The target is a bacterial hydrolase of the haloacid dehalogenase family, with this sequence: MFKLEIPRVGMLEIKHLVLDFNGTLSVDGQVKTGVKEKLLELSKDLEIHVVTADTFGKAKKTLIDVDCKVHILPPEEAHDELKLKYVEELGAKNVCAIGNGSNDALMLAEAGLGIAVLMEEGMSREAFLAADVLVKDINDALDLLLKPLRLKATLRR

Its site is mostly helical, combining acidic residues (D80, E81, E88, E110 and the loop residue D132) with nonpolar ones (L84, A105, L106, A109, L129 and A130).

The starting design is a 66-residue minibinder: RYYLVKADGVLLIVRFDEANNQFVVREPKKPDRQYVYPVDKDDDANLERVAREAAQKVLRERRAAQ

This is the structural model for those sequences.
């Protein structure tokens, strides 16, 4: 479990890391350099979940060497609502959610910590409005958890 | 259907409850504090606009109760 006391905000307690795949962990189907090593380190304290519409198992193959759960979203349902429900069922207050798109906005808003990334696919306006923290790279997002003094400095009041 | 609405600097989640033809409005991270607003039959042509109006009404009512 990740725990961080944030001055004048309170205790942040994270048990689950929930991530979008395309546009967040990966660009053009390729996981960004350095990401797998950071996920393996984080998995020592966090349960890692990747939530994706990938129907051909590409995310599972790419992430086979990472200790994570890959959850494939049904193609005929509203993905923003499914991602929100997933985070709620884990206990939203104990979730760190990371995403970039409009279909991530609900889970970013509800999670105990929402991080939006601005990478090659961009960041939607809805994700921008919903997140607690904005970063330029998925590695920077993961480093907020691996180097928690950065996160504390950003969120303290 | 869900709408993420920012009104008066406050972010709100607005869910359309089709079974009861109403909006359920709440702040993120506060699932136990919900407000319900019925949808007028004449309003259902533009649910996004009505969702924004519902959010604004919730904020006004919360302020008046303080």
């Amino acid at each position: 479990m990740f725990k961080l006391e944030i001055p004048r905000v309170g205790m942040l307690e994270i048990k689950h890391l929930v991530l979008d795949f395309n546009g967040t962990l990966s660009v053009d189907g390729q996981v960004k350099t350095g990401v797998k090593e950071k996920l393996l380190e984080l998995s020592k304290d966090l349960e890692i979940h990747v939530v994706t519409a990938d129907t051909f198992g590409k995310a599972k193959k790419t992430l086979i060497d990472v200790d994570c759960k890959v959850h494939i979203l049904p193609p005929e349902e509203a993905h923003d609502e499914l991602k929100l429900k997933y985070v709620e069922e884990l206990g939203a207050k104990n979730v760190c959610a990371i995403g970039n798109g409009s279909n991530d906005a609900l889970m970013l808003a509800e999670a105990g910590l929402g991080i939006a990334v601005l990478m090659e696919e961009g960041m939607s306006r809805e994700a921008f409005l919903a997140a607690d923290v904005l970063v330029k790279d998925i590695n920077d997002a993961l480093d907020l958890l691996l180097k928690p003094l950065r996160l504390k400095a950003t969120l303290r009041r | 259907r869900y709408y993420l609405v920012k009104a008066d600097g406050v972010l709100l989640i607005v869910r359309f409850d089709e079974a009861n033809n109403q909006f359920v409005v709440r702040e993120p991270k506060k699932p136990d504090r919900q407000y319900v607003y019925p949808v007028d039959k004449d309003d259902d042509a533009n649910l996004e606009r009505v969702a924004r109006e519902a959010a604004q009404k919730v904020l006004r009512e919360r302020r008046a109760a303080q």

All structures and outcomes here are model predictions, not experimental results. Each round mutates the best design so far, called the parent.

Q: The binder's loop residue Y2 rests against target E81, L84 and L106. Is the Y2K variant expected to keep, gain or lose binding?

A: It is likely to gain binding, and becomes the parent. K2 lies against E81 and forms a backbone hydrogen bond to it, while binder L4 picks up target A109. A positive side chain probably suits these acidic surroundings better than a ring.

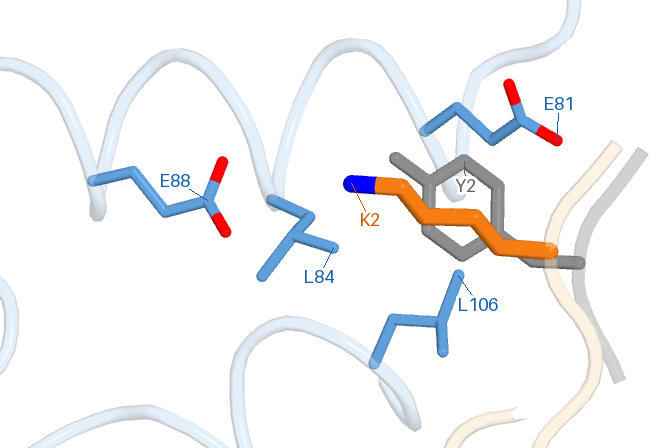
Y2K is shown with the old side chain gray, the new one orange, and target E81, L84, E88 and L106 blue. Each close-up shows one of several predicted models, with close polar atoms joined by dashes; the discussion ignores those that don't recur across predictions.

Q: Binder R1 forms a salt bridge with target D80, L11 grazes A109, L129 and A130, and P28 sits on A109. Does R1E+L11Y+P28A push affinity up or down?

A: Far down, by prediction, with no reliable bound arrangement. Placing a negative charge beside D80 may contribute, but the mutations are not tested separately.

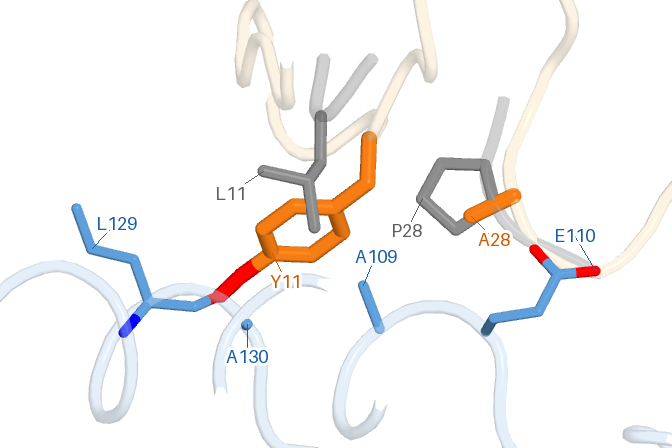
L11Y and P28A appear with target A109, E110, L129 and A130.

Q: Binder R1 pairs with target D80, L11 lies near L129, and R26, on strand 3, bridges to E88 and E110. How would binding shift with R1P+L11M+R26Y?

A: It would likely weaken sharply. M11 settles against L129 and binder K2 reaches target L84 and E88, but P1 only brushes E81 and Y26 hardly meets E88 or E110. The lost salt bridges may outweigh the gains.

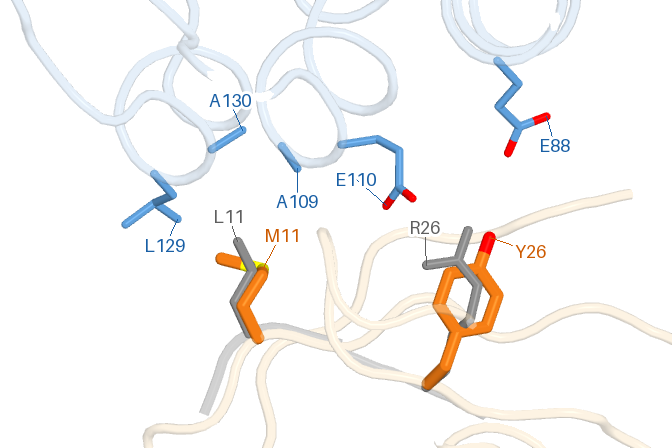
R26Y and L11M are drawn with target E88, E110 and L129.

Q: Binder L4, on strand 1, covers target A105, A109 and A130, and I13, on strand 2, meets L106. The binder's loop residue K29 hydrogen-bonds to E110 and A111 and pairs with D132. Should L4E+I13F+K29G keep, gain or lose binding?

A: A large loss is expected, and no dependable complex emerges. Plausibly, glutamate is costly to bury among alanines, and glycine cannot replace the lysine's salt bridge.

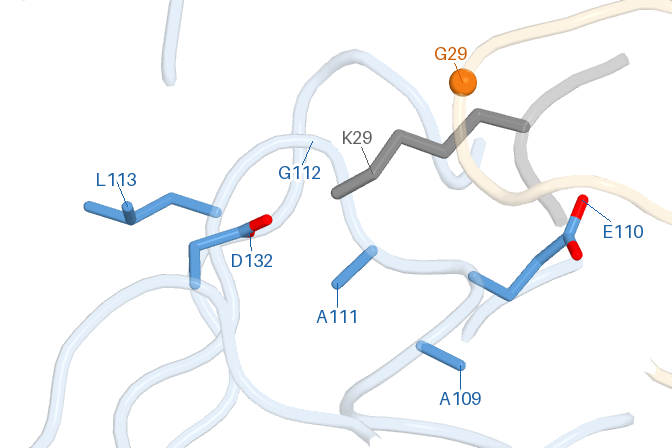
K29G is overlaid on the parent's pose beside target E110, A111 and D132.

Q: Binder I13 touches target L106, R26 pairs with E88 and E110, and P28 contacts A109. Which way does I13E+R26M+P28D push affinity?

A: Steeply down, the prediction says, and the binder cannot be placed with confidence. Removing a positive charge and adding negative ones probably sets up repulsion with this acidic site.

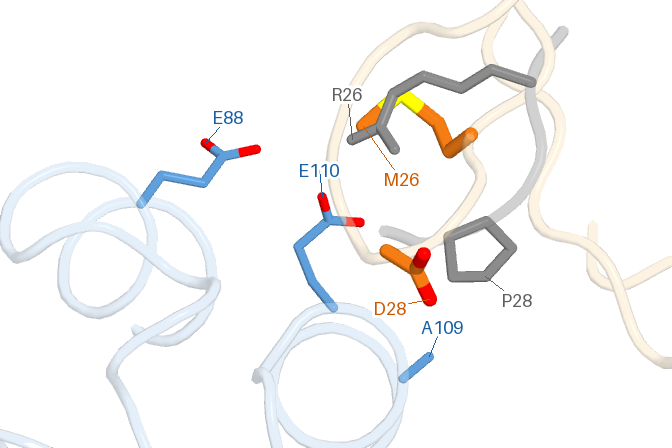
P28D and R26M are overlaid on the parent's pose near target E88, A109 and E110.

Q: Binder R26 bridges to target E88 and E110, while F23 and R33 make no lasting contact. How would binding respond to F23Y+R26H+R33H?

A: It would probably strengthen, and all three mutations carry forward. H26 lies against E110 and hydrogen-bonds to it, while Y23 and H33 stay off the target. Binder K2 gains L84 and a salt bridge to E88, and binder K6 meets L129. These contacts may offset the arginine's departure, though no single mutation can take the credit.

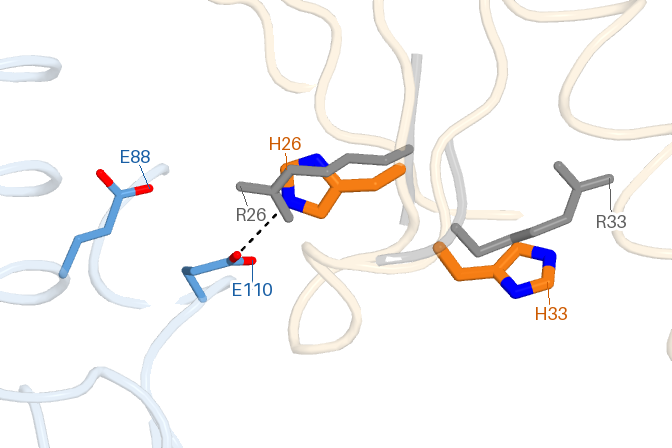
R26H and R33H are shown with target E88 and E110.

Q: Binder L4 contacts target A105 and A130, I13 meets L106 and E110, and K29 bonds to A109, E110, A111 and D132. Is L4Y+I13Y+K29Y expected to keep, gain or lose binding?

A: It is likely to lose a great deal, with no trustworthy bound structure. The rings may be too bulky for these places, and tyrosine offers D132 no positive charge.

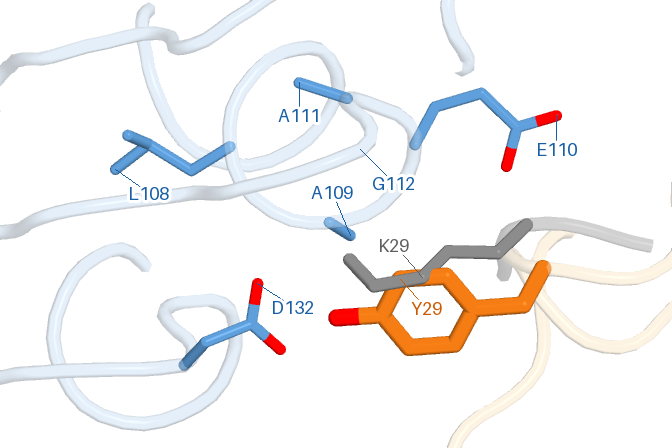
K29Y is superposed on the parent's pose with target A109, E110, A111 and D132.

Q: Binder K2 engages target E81, L84 and E88, H26 hydrogen-bonds to E110, and L47, in the helix, has no stable contact. Does K2R+H26R+L47A move affinity up or down?

A: Up, by prediction, making this the new parent. R2 keeps the lysine's contacts and adds a salt bridge to E81, while the restored R26 again pairs with E88 and E110. A47 stays off the target. Binder L4 spreads onto L106 and A109, although packing against target L129 is lost. Fuller pairing with the glutamates plausibly explains the combined gain.

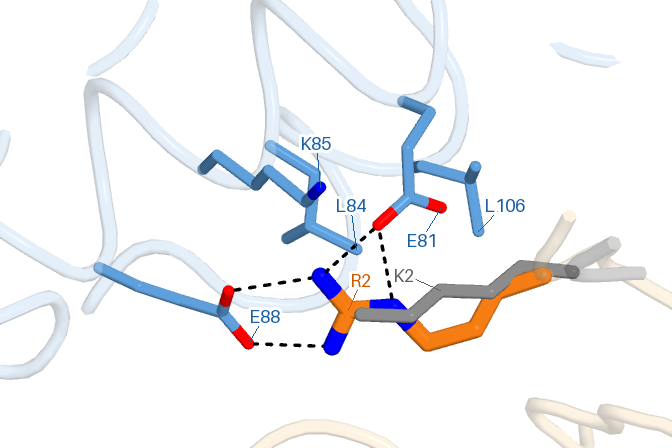
K2R appears among target E81, L84, K85, E88 and L106.

Q: Binder L11 skims target A109, L129 and A130, R26 pairs with E88 and E110, and K29 holds E110, A111 and D132. How would binding shift with L11V+R26H+K29N?

A: It would likely weaken greatly. V11 grazes L129, H26 hydrogen-bonds to E110, and N29 to E110 and A111, but the salt bridges at both positions vanish and binder L4 loses much of its packing. Since H26 appears in an earlier improvement, histidine alone is a doubtful explanation, and losing the D132 pairing may matter.

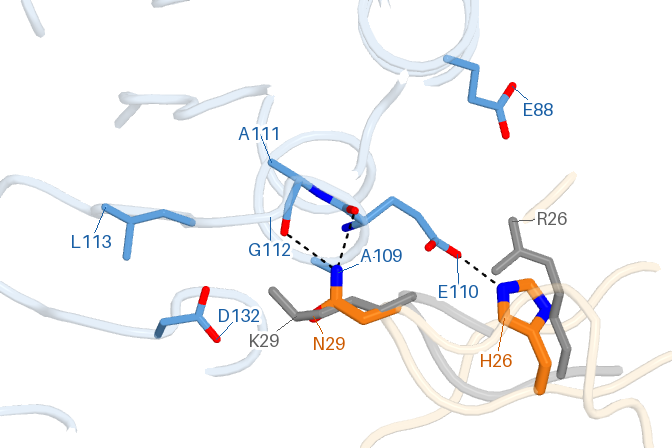
K29N and R26H are drawn with target E88, E110, A111 and D132.

Q: Binder K29 hydrogen-bonds to target E110 and A111 and bridges to D132. Should K29R alone keep, gain or lose binding?

A: It is likely to keep about the same binding, so the parent retains K29. R29 preserves those contacts and adds a hydrogen bond to the backbone of target A109. Either long, positive side chain seems to serve.

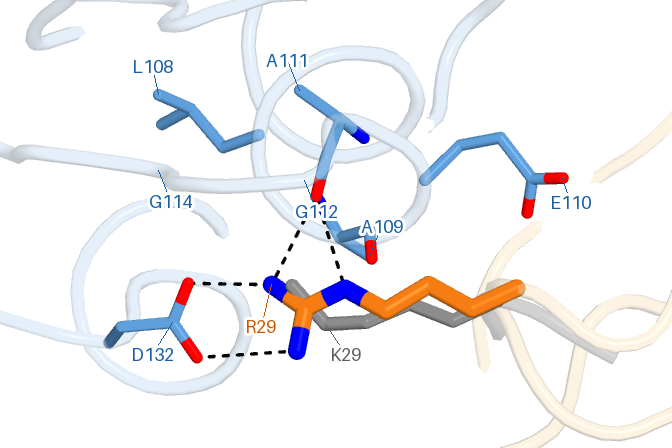
K29R is shown beside target A109, E110, A111 and D132.

Q: Binder R2 forms salt bridges with target E81 and E88 and leans on L84. Does R2N push affinity up or down?

A: Down, according to the prediction. N2 hydrogen-bonds to E81 and touches L84 and L106, but forms no salt bridges, and binder L4 and I13 slip off L106. This lone mutation suggests that neutral hydrogen bonding cannot replace arginine's charge and reach.

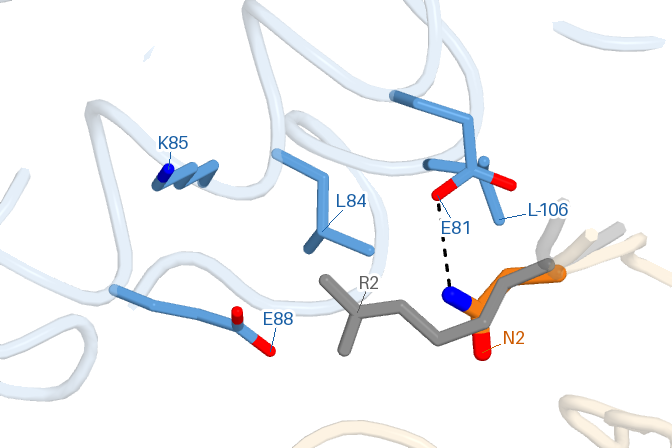
R2N appears with target E81, L84, E88 and L106.

Q: Binder R2 pairs with target E81 and E88, Y3 brushes L106, and I13 presses against it. What would R2M+Y3I+I13S do to binding?

A: It would probably weaken it severely. M2 lies against L84 and L106, I3 and S13 make no lasting contact, and binder R26 loses E88. New packing on target L129 apparently cannot repay the lost charge pairs and isoleucine contact.

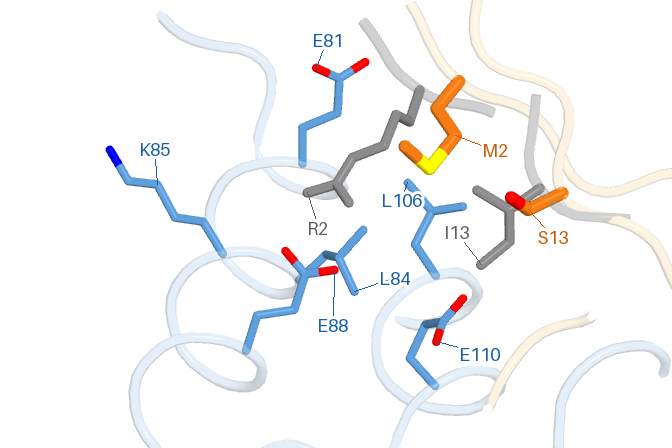
R2M and I13S are drawn with target E81, L84, E88 and L106.

Q: Binder R2 bridges to target E81 and E88, whereas strand residues F16 and V36 are off the interface. Is R2V+F16Y+V36P expected to keep, gain or lose binding?

A: A heavy loss is expected. V2 contacts E81 and L106 without salt bridges, and binder I13 leaves L106, although binder R1 now pairs with E81. Y16 and P36 stay off the target, but proline may disturb strand 4 and compound the loss of charge.

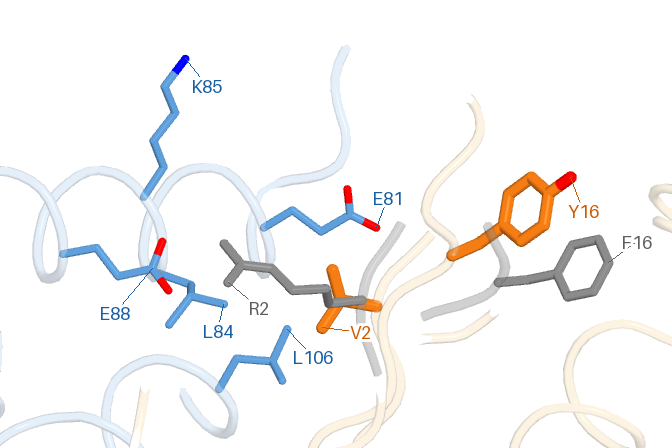
R2V and F16Y are shown with target E81, L84, E88 and L106.

Q: Binder R2 engages target E81, L84 and E88, while E18 and A64 have no stable contact. Which way does R2Y+E18D+A64E move affinity?

A: Down, in the model. Y2 returns to E81, L84 and L106 without the salt bridges or backbone hydrogen bond, and binder L4 loses A109. D18 and E64 remain off the interface. The result fits the preference for positive charge inferred in the first round.

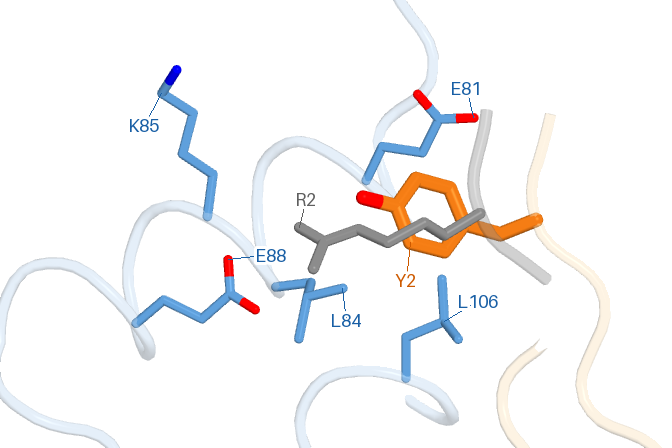
R2Y appears beside target E81, L84, E88 and L106.

Q: Binder R1 now only grazes target E81, K6 skims L129, and I13 rests on L106. How would binding shift with R1K+K6R+I13Q?

A: It would likely weaken markedly. K1 stays marginal and R6 hydrogen-bonds to the backbone of L129, while Q13 makes only glancing contact with L84, L106 and E110. Losing nonpolar packing at position 13 is a plausible cause, though it is not isolated.

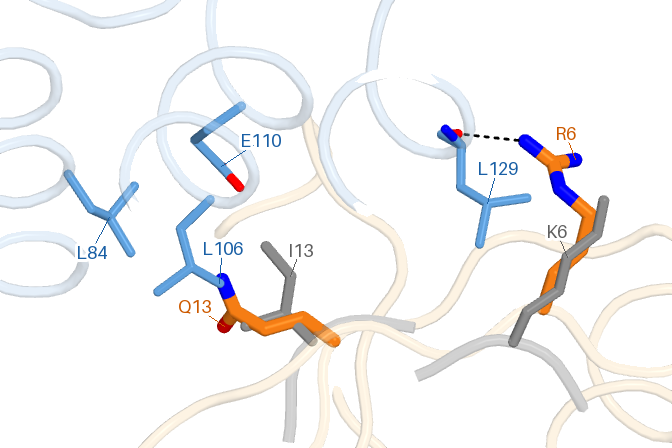
I13Q and K6R are drawn with target L84, L106, E110 and L129.

Q: Binder R2 pairs with target E81 and E88, L4 covers A105, L106, A109 and A130, and L11 borders that patch. Should R2L+L4K+L11K keep, gain or lose binding?

A: It is likely to lose badly, and no convincing complex is found. The mutations probably invert the chemistry needed, removing charge beside the glutamates and adding it over nonpolar surface.

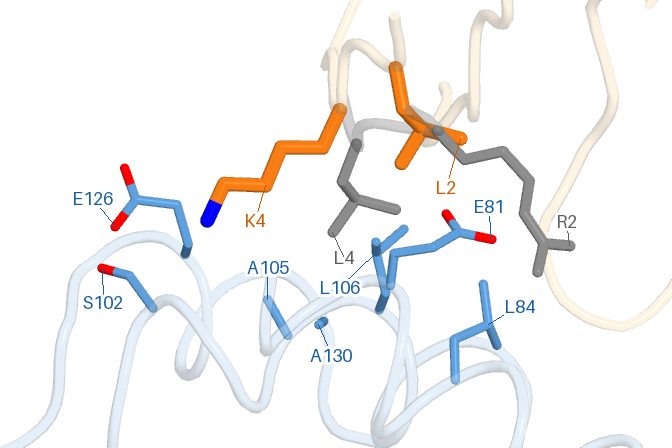
L4K and R2L are overlaid on the parent's pose with target E81, L84, A105, L106 and A130.

Q: Binder D8, in a loop, and A47 and E48, in the helix, make no persistent target contact. Does D8L+A47V+E48R push affinity up or down?

A: Far down, by prediction. The new residues also stay off the target, and binder I13 loses L106. The contacts do not explain so large a drop.

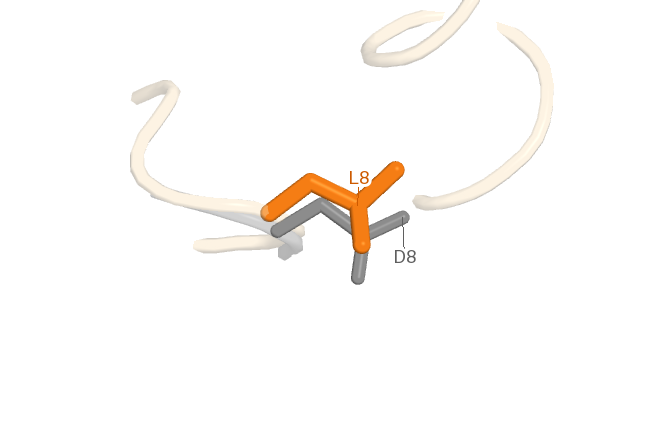
D8L is shown with no target residue near enough to draw.

The best design overall comes from round 8, differs from the start by Y2R+F23Y+R33H+L47A, and is predicted to bind far better: RRYLVKADGVLLIVRFDEANNQYVVREPKKPDHQYVYPVDKDDDANAERVAREAAQKVLRERRAAQ

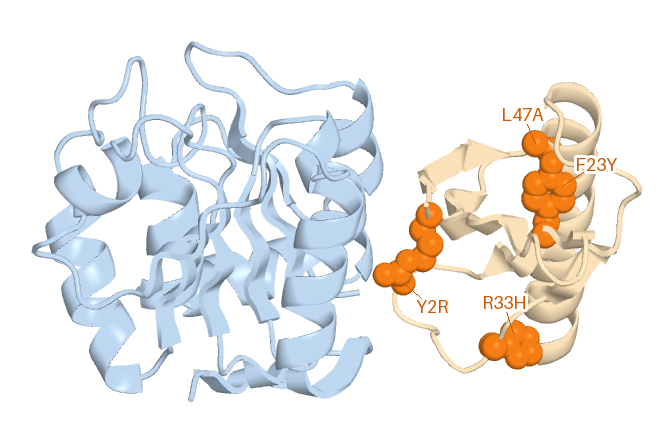
The final complex shows the target in pale blue and the binder in pale orange, with side chains changed from the start as orange spheres.

The predictions favor a binder with a nonpolar center flanked by long, positive side chains. In the center, binder L4 covers target A105, L106, A109 and A130, with I13 on L106 and P28 on A109. Around them, binder R2 pairs with target E81 and E88, R26 with E88 and E110, and lysine or arginine at position 29 with D132. Single mutations support the charge at position 2 most directly, while histidine at 26 is tolerated in one combination.

The predictions disfavor neutral residues at binder position 2. Judging only from combined mutations, they also disfavor removing the charge at 29, placing charged, polar or aromatic residues at 4 and 13, and adding acids that face the site. Positions away from the interface deserve care too, since changing them can sharply lower predicted binding.